The binder covers a patch of the target, a DUF4440 domain-containing protein from Nitrosomonadales, that takes in parts of helices, strands and loops. The binder is a nanobody, numbered sequentially along its chain rather than by an antibody scheme. Every structure and binding change here is computed, and none is measured.

Target: MAKQSDDIEVIKQLAEDWRSGWLAGDAEALLSLYADDPVLMPSGQPAVFGKDAIRPLYQSVLKEYIFKSQTRLMDIEASGDLGYFWSTYKLTATPKAGGESFEEEGKSVFIVKRQHGGAWKISRLIDNSDRVPTSS

Starting nanobody: QVQLVESGGGLVQAGGSLRLSCGASGTISIFSEVGWYRQASGKQRELVASITSSGSTNYADSVKGRFTISRDNAKNTVYLQMNSLKPEDTAVYYCKAELNIYSIRLDYWGQGTQVTVSS

Predicted starting complex, target first:
Amino acid sequence: MAKQSDDIEVIKQLAEDWRSGWLAGDAEALLSLYADDPVLMPSGQPAVFGKDAIRPLYQSVLKEYIFKSQTRLMDIEASGDLGYFWSTYKLTATPKAGGESFEEEGKSVFIVKRQHGGAWKISRLIDNSDRVPTSS
Amino acid sequence: QVQLVESGGGLVQAGGSLRLSCGASGTISIFSEVGWYRQASGKQRELVASITSSGSTNYADSVKGRFTISRDNAKNTVYLQMNSLKPEDTAVYYCKAELNIYSIRLDYWGQGTQVTVSS
Repeated sequence: MAKQSDDIEVIKQLAEDWRSGWLAGDAEALLSLYADDPVLMPSGQPAVFGKDAIRPLYQSVLKEYIFKSQTRLMDIEASGDLGYFWSTYKLTATPKAGGESFEEEGKSVFIVKRQHGGAWKISRLIDNSDRVPTSS
Repeated sequence: QVQLVESGGGLVQAGGSLRLSCGASGTISIFSEVGWYRQASGKQRELVASITSSGSTNYADSVKGRFTISRDNAKNTVYLQMNSLKPEDTAVYYCKAELNIYSIRLDYWGQGTQVTVSS
């Protein structure tokens, strides 16, 4: 009970660090939250395997867009070295070069794993958009 | 960040061949489509050939049967083999990669490589 409660608080902080990293536009901060062999599963896109593939993706989108996200943390569970949380989100991406903002609503599931040394990291991230893809 | 670098351009006699290479600094497999475009002096940039992440290809009518697009995921490179070159193929050739994520489309362009076909 007490160990699980401590784990829940650490995972809550991981969820906040995720949101803060996107708001700050800090690709390396975001990458530091991932385990060694993460898989990103963006809605409607092929899976992205490993930090080496995620880094240039994040660098590219953060170079071109300012992101604002409102998240609502729904559930957190942890048992042993495995856990998950899921959130709903409202995302606004505003092009730095000008033009119309993109808005996206949906939910995400994060599978998290405790590492050696006790830190919790994101092992899998699954995004599920609420909208059918459209031009904005 | 994603960077695209073209190479393989140059001067060639009509009827000759060139192979253009487009190298990516990240993993090229994340792009939904990679293509070659060309822009002749005083004209609009036009699609020459493209290849999707699943391997489907598309060619402009003016190059069908002469040009072949391919990719090598291990080398993070997309190639354009240009055979039976004509003076009207003279242009700056650009590599373009498309990333689609949510409703955002990100287009990445290389700096271009000059191809000059002399008669």

The starting design, which has no reliable predicted pose, is the first running best. All mutations are in the binder, and target residues are always identified as such.

## Trial 1

Is the Y102F, I104W variant predicted to bind worse than the running best?

Yes, worse, and it is dropped. These CDR3 mutations remove a hydroxyl and add a bulky ring. Neither design has a dependable pose, so contacts cannot explain the decline.

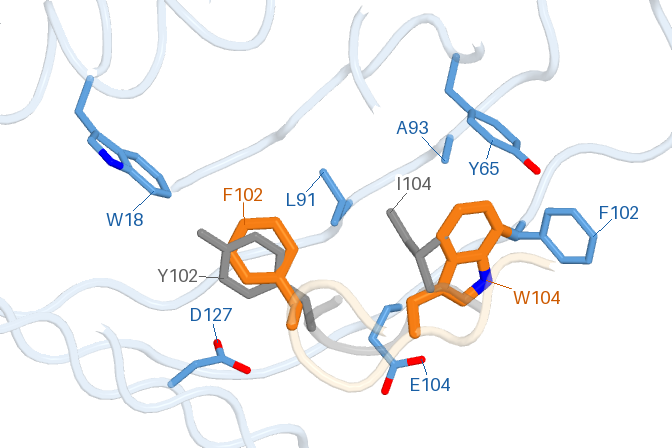
Y102F and I104W near target Y65, F102 and D127, with the old binder laid onto the new pose, old side chains gray, new ones orange and target residues blue. These views use one predicted model apiece and draw its polar contacts as dashes; the discussion ignores those that don't recur across predictions.

## Trial 2

What is the expected affinity change for S103L?

A decrease, so the starting design stays. Leucine replaces a small polar CDR3 side chain with a greasy one, but the pose remains too uncertain to say why this hurts.

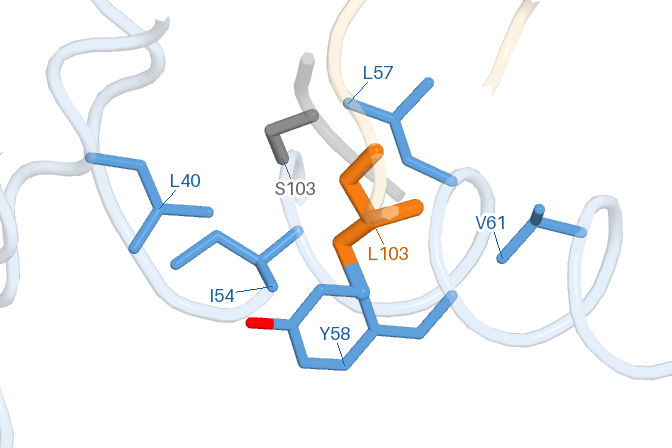
S103L near target L40, L57 and Y58, with the old binder laid onto the new pose.

## Trial 3

True or false: Y102F with S103L changes predicted binding very little.

False; it deteriorates, and the pair is set aside. Making both CDR3 positions less polar still yields no trustworthy pose to interpret.

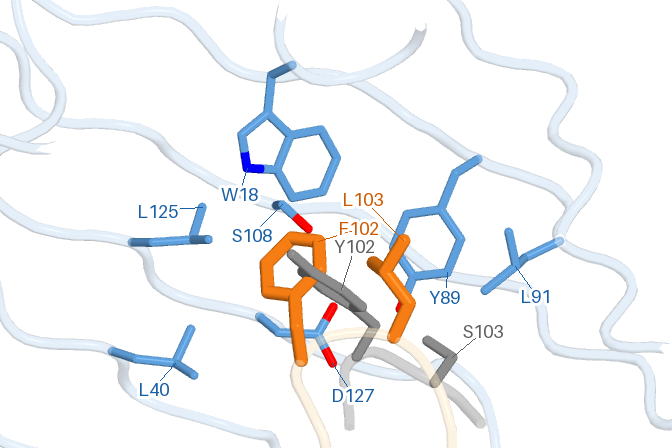
Y102F and S103L near target W18, Y89 and D127, with the old binder laid onto the new pose.

## Trial 4

Relative to the running best, is I101Y modelled as a tighter or a looser binder?

Much tighter, and it becomes the running best. A definite pose appears, with Y101 in CDR3 resting against target W22, P42, L57 and V61. A broad aromatic ring probably fills this hydrophobic site better than isoleucine can, anchoring the loop.

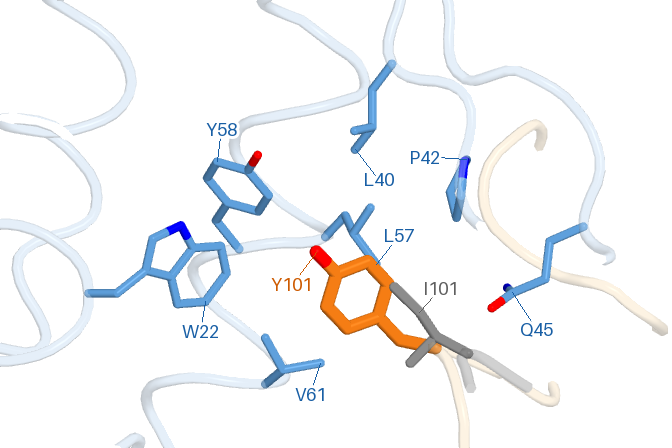
I101Y with target W22, P42, L57 and V61.

## Trial 5

If only predicted improvements are worth making, does T27F with I30Y qualify?

It doesn't; binding goes down. In CDR1, F27 touches target A53 just as threonine does. I30 lies against target A53, P56 and L57, whereas Y30 keeps only L57. Binder Y102 gains target P42, but Q1 loses target K63 and Y101 loses target W22. The larger rings may fit poorly against the helix and shift the binder.

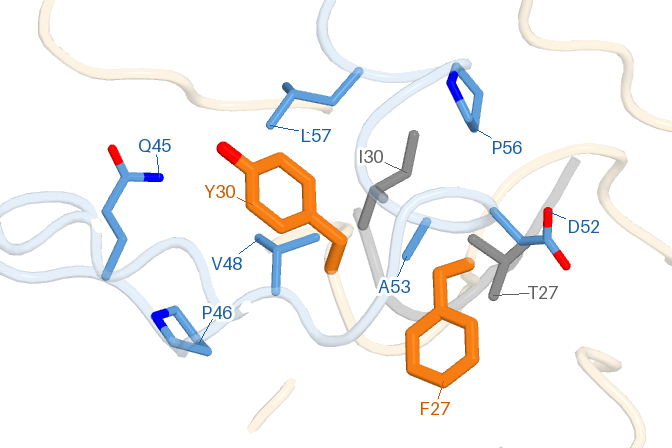
I30Y and T27F with target A53, P56 and L57.

## Trial 6

Would L99Y with S103G be expected to tighten or loosen the grip on the target?

Loosen it greatly, so both are discarded. In the running best, CDR3's L99 meets target L57, while S103 touches target F102 and hydrogen-bonds to target E104. The variant has no reliable pose. Tyrosine may crowd the helix, or glycine may leave the loop too flexible.

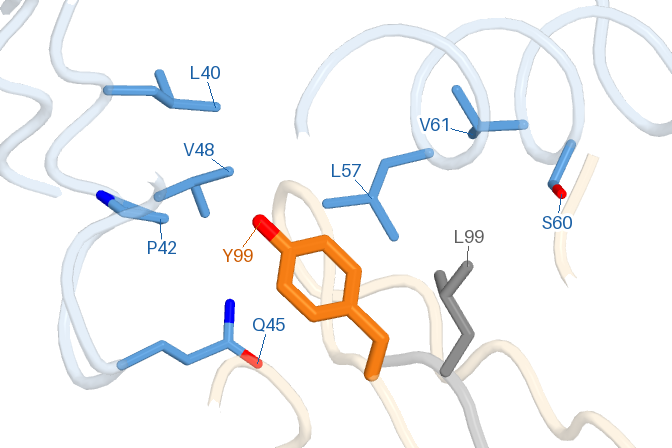
L99Y with target P42, L57, S60 and V61.

## Trial 7

Is the Y101R, I104T, L106I variant predicted to bind worse than the running best?

Yes, far worse, and it is dropped. Besides the Y101 anchor, it alters I104, which nestles against target V61, Y65 and F67, and L106, which lies along target S60, V61 and E64. The pose becomes uncertain. Charged and polar groups plausibly suit these hydrophobic sites badly, though no single mutation can be blamed.

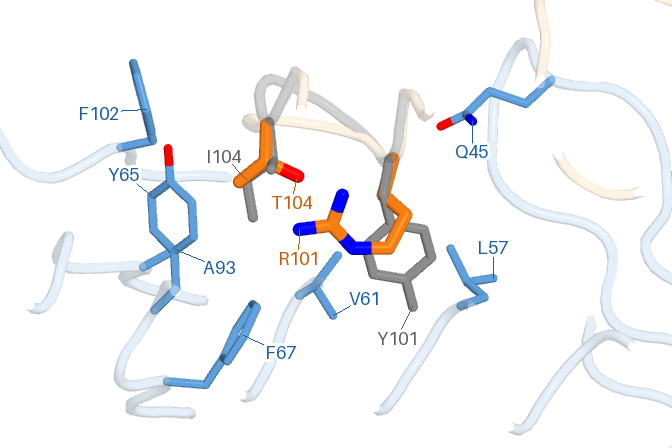
Y101R and I104T near target L57, V61, Y65 and F67, with the variant laid onto the earlier design's pose.

## Trial 8

What is the expected affinity change for I104W alone?

A large decrease, so isoleucine stays. Its fit against target V61, Y65 and F67 gives way to an unreliable pose. Tryptophan is hydrophobic too, which suggests that the trouble is size or shape.

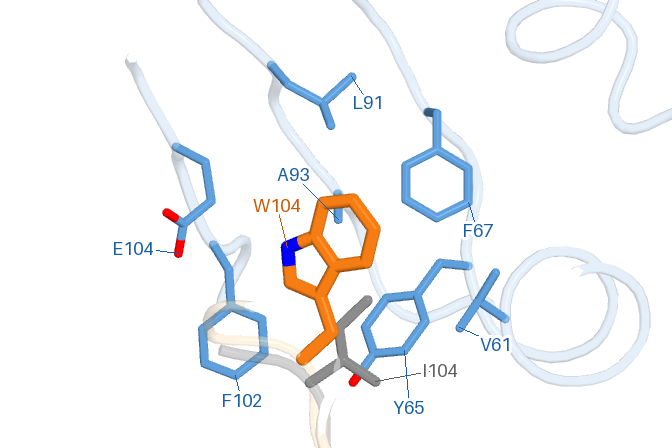
I104W with target V61, Y65, F67 and F102.

## Trial 9

True or false: Y101A changes predicted binding very little.

False; it deteriorates sharply, and tyrosine stays. Alanine removes the ring that meets target W22, P42, L57 and V61, and the pose is no longer dependable. This supports the idea of an aromatic anchor.

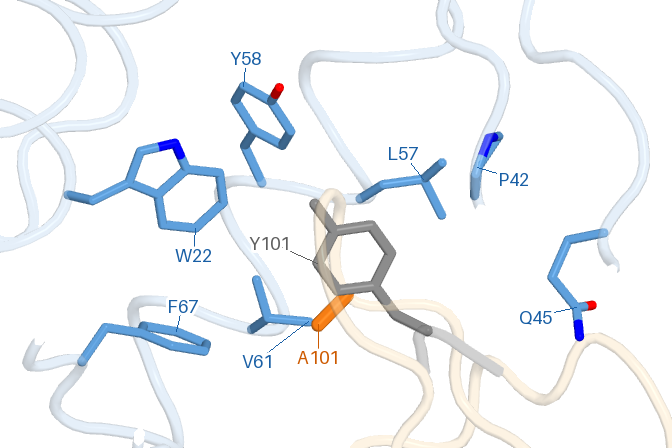
Y101A with target W22, P42, L57 and V61.

## Trial 10

Is the L99I, Y101F, S103A variant modelled as a tighter or a looser binder?

Neither; it roughly matches the running best, which stays. F101 keeps target W22, L57 and V61, trading P42 for Y58 and F67, so the hydroxyl seems dispensable. I99 only grazes target L57 and S60. A103 still touches target F102 but no longer bonds to target E104. Binder N100 and Y102 lose their backbone hydrogen bonds to target Q45, while Y102 gains target Y89. Gains and losses may cancel.

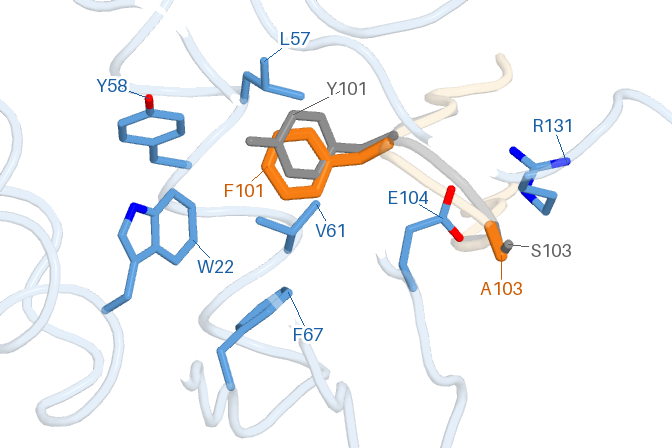
Y101F and S103A with target W22, Y58, F67 and E104.

## Trial 11

On a budget that covers only predicted improvements, does N100E with S103R qualify?

It qualifies; binding goes up, and this is the new running best. E100 keeps the backbone hydrogen bond that asparagine makes to target Q45. Where serine hydrogen-bonds to target E104, R103 forms a salt bridge, and it also bonds to the backbone of target E103. It rests against target F102 and R131, despite the latter's like charge.

Binder I104 gains target F102, while Y101 loses target W22 and Y102 loses target E104. The salt bridge is a plausible source of the gain, but this trial cannot separate the mutations.

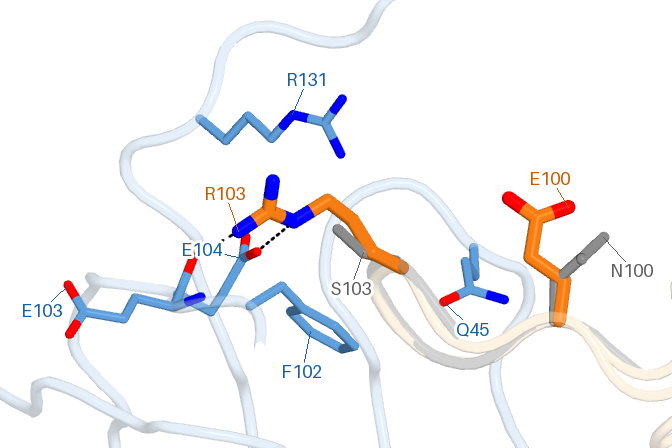
S103R and N100E with target Q45, F102, E103, E104 and R131.

## Trial 12

Would S53T with L106N be expected to tighten or loosen the grip?

Loosen it considerably, so neither is kept. In CDR2, S53 only brushes target P46, and T53 makes no lasting contact. N106 gives up leucine's packing against target S60, V61 and E64 for a hydrogen bond to S60. That lost packing is the likelier cause.

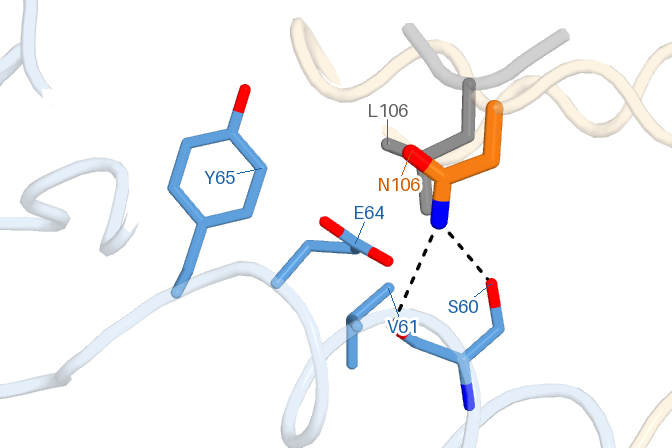
L106N with target S60, V61, E64 and Y65.

## Trial 13

Is the R103S variant predicted to bind worse than the running best?

Yes, worse, so arginine stays. Serine touches target F102 and hydrogen-bonds to target E104, and binder Y102 regains E104 as well. However, the salt bridge, the bond to target E103 and the packing on target R131 are gone. Since binder E100 is unchanged, this isolates a benefit from arginine.

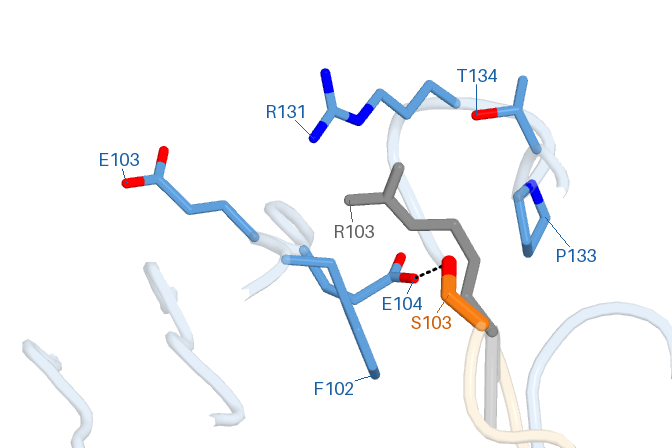
R103S with target F102, E103, E104 and R131.

## Trial 14

What is the expected affinity change for Y102Q, R103V and I104L together?

A large decrease, and all are dropped. Q102 keeps the hydrogen bonds to target Q45 and D127 but loses tyrosine's packing on D127. L104 retains isoleucine's partners and adds target A93, and binder L106 gains target Y65. V103 touches target F102 and E104 without arginine's polar bonds, a loss that may outweigh the added packing.

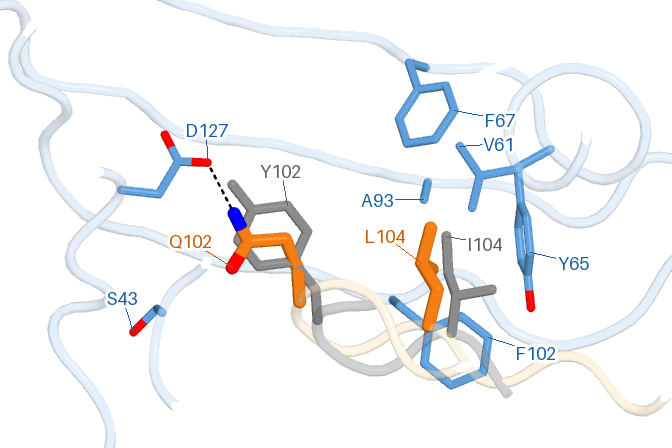
I104L and Y102Q with target V61, Y65, F67, A93 and D127.

## Trial 15

True or false: R103I changes predicted binding very little.

False; it deteriorates greatly, and the mutation is discarded. Of arginine's partners, isoleucine keeps only target F102. Binder I104 also loses target V61, though Y102 gains target E104. A branched, nonpolar side chain cannot pair with the glutamate and may disturb the neighboring packing.

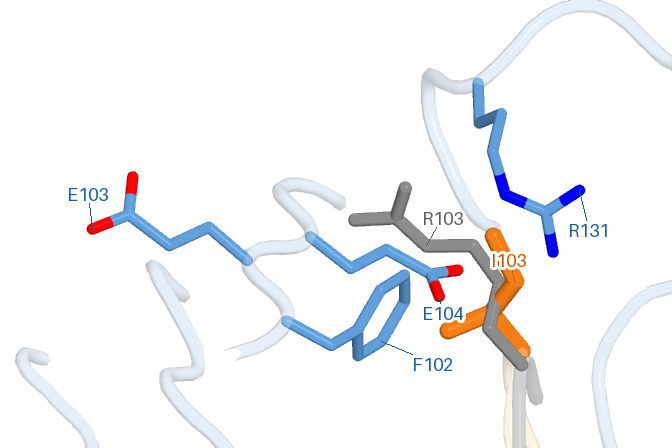
R103I with target F102, E103, E104 and R131.

## Trial 16

Is the I28L, F31L, Y102G variant modelled as a tighter or a looser binder?

Tighter, and it becomes the running best. CDR1 positions 28 and 31 have no steady target contact before or after. G102 gives up tyrosine's interactions with target D127 but keeps the backbone hydrogen bond to target Q45. Binder E100 now also packs against target Q45, and T27 moves from target A53 to P56. Glycine may let the loop settle, but the contacts do not clearly explain the gain or single out a mutation.

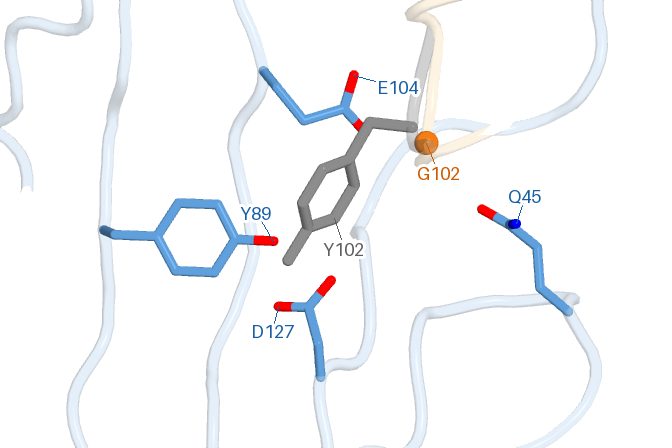
Y102G with target Q45, Y89, E104 and D127.

## Trial 17

With room only for predicted improvements, does the T27D, R103D, L106T variant qualify?

It doesn't; binding falls steeply, and no reliable pose remains. Aspartate at 103 would put a negative charge where arginine pairs with target E104. T27's contact with target P56 and L106's with target S60, V61 and E64 are also at stake, so repulsion is only one possible cause.

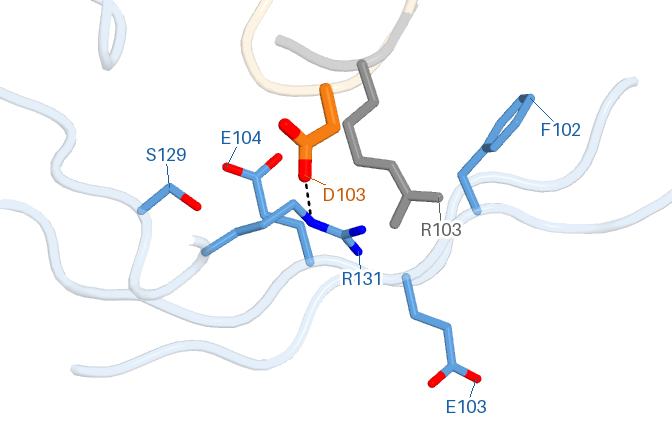
R103D with target F102, E103, E104 and R131.

## Trial 18

Would L99N with L106I be expected to tighten or loosen the grip?

Loosen it greatly, so both leucines stay. N99 only skims target L57, on which leucine packs, and I106 keeps target S60 and E64 but loses V61. Binder T27 and I30 lose target P56, and I30 loses target L57 too. Poorer CDR3 packing may let CDR1 drift from the helix.

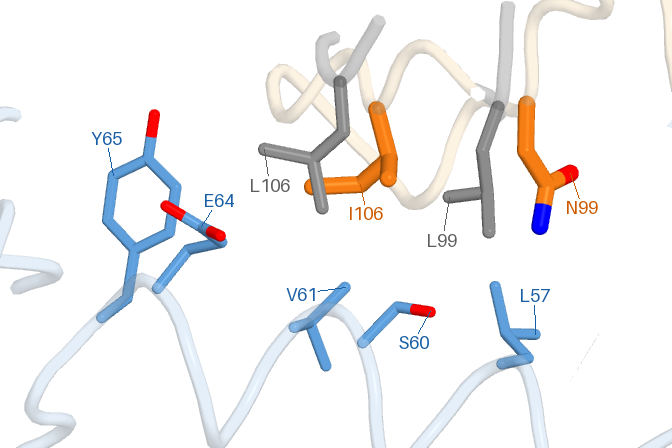
L106I and L99N with target L57, S60, V61 and E64.

## What the predictions favor

The best design overall comes from trial 16 and carries I28L, F31L, N100E, I101Y, Y102G and S103R. It has a confidently modelled interface and is predicted to bind far better than the start.

Final nanobody: QVQLVESGGGLVQAGGSLRLSCGASGTLSILSEVGWYRQASGKQRELVASITSSGSTNYADSVKGRFTISRDNAKNTVYLQMNSLKPEDTAVYYCKAELEYGRIRLDYWGQGTQVTVSS

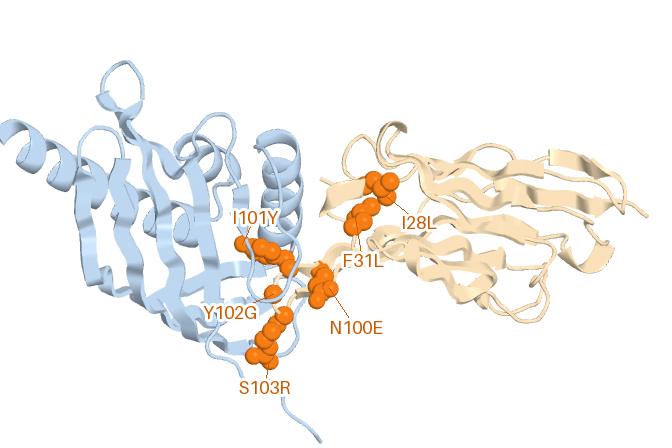
The whole final complex, with the target pale blue, the binder pale orange and side chains that differ from the start as orange spheres.

CDR3 carries most of the interface. The predictions favor an aromatic ring at binder position 101, against target P42, L57 and V61, and arginine at 103, paired with target E104. Isoleucine at 104 suits the site formed by target V61, Y65, F67 and F102. Positions 100 and 102 hold target Q45 through their backbones, and 102 can do without a side chain.

Along the target helix, the predictions favor keeping L99, L106 and CDR1's I30, although these were changed only in combinations. Binder Q1 and Y108 add hydrogen bonds to target Q59 and S60, respectively.

The clearest things to avoid are losing the ring at 101, tryptophan at 104 and a branched hydrophobic residue at 103. With less certainty, the predictions also disfavor a negative charge at 103, large rings at 27, 30 and 99, and polar replacements for the hydrophobic CDR3 contacts.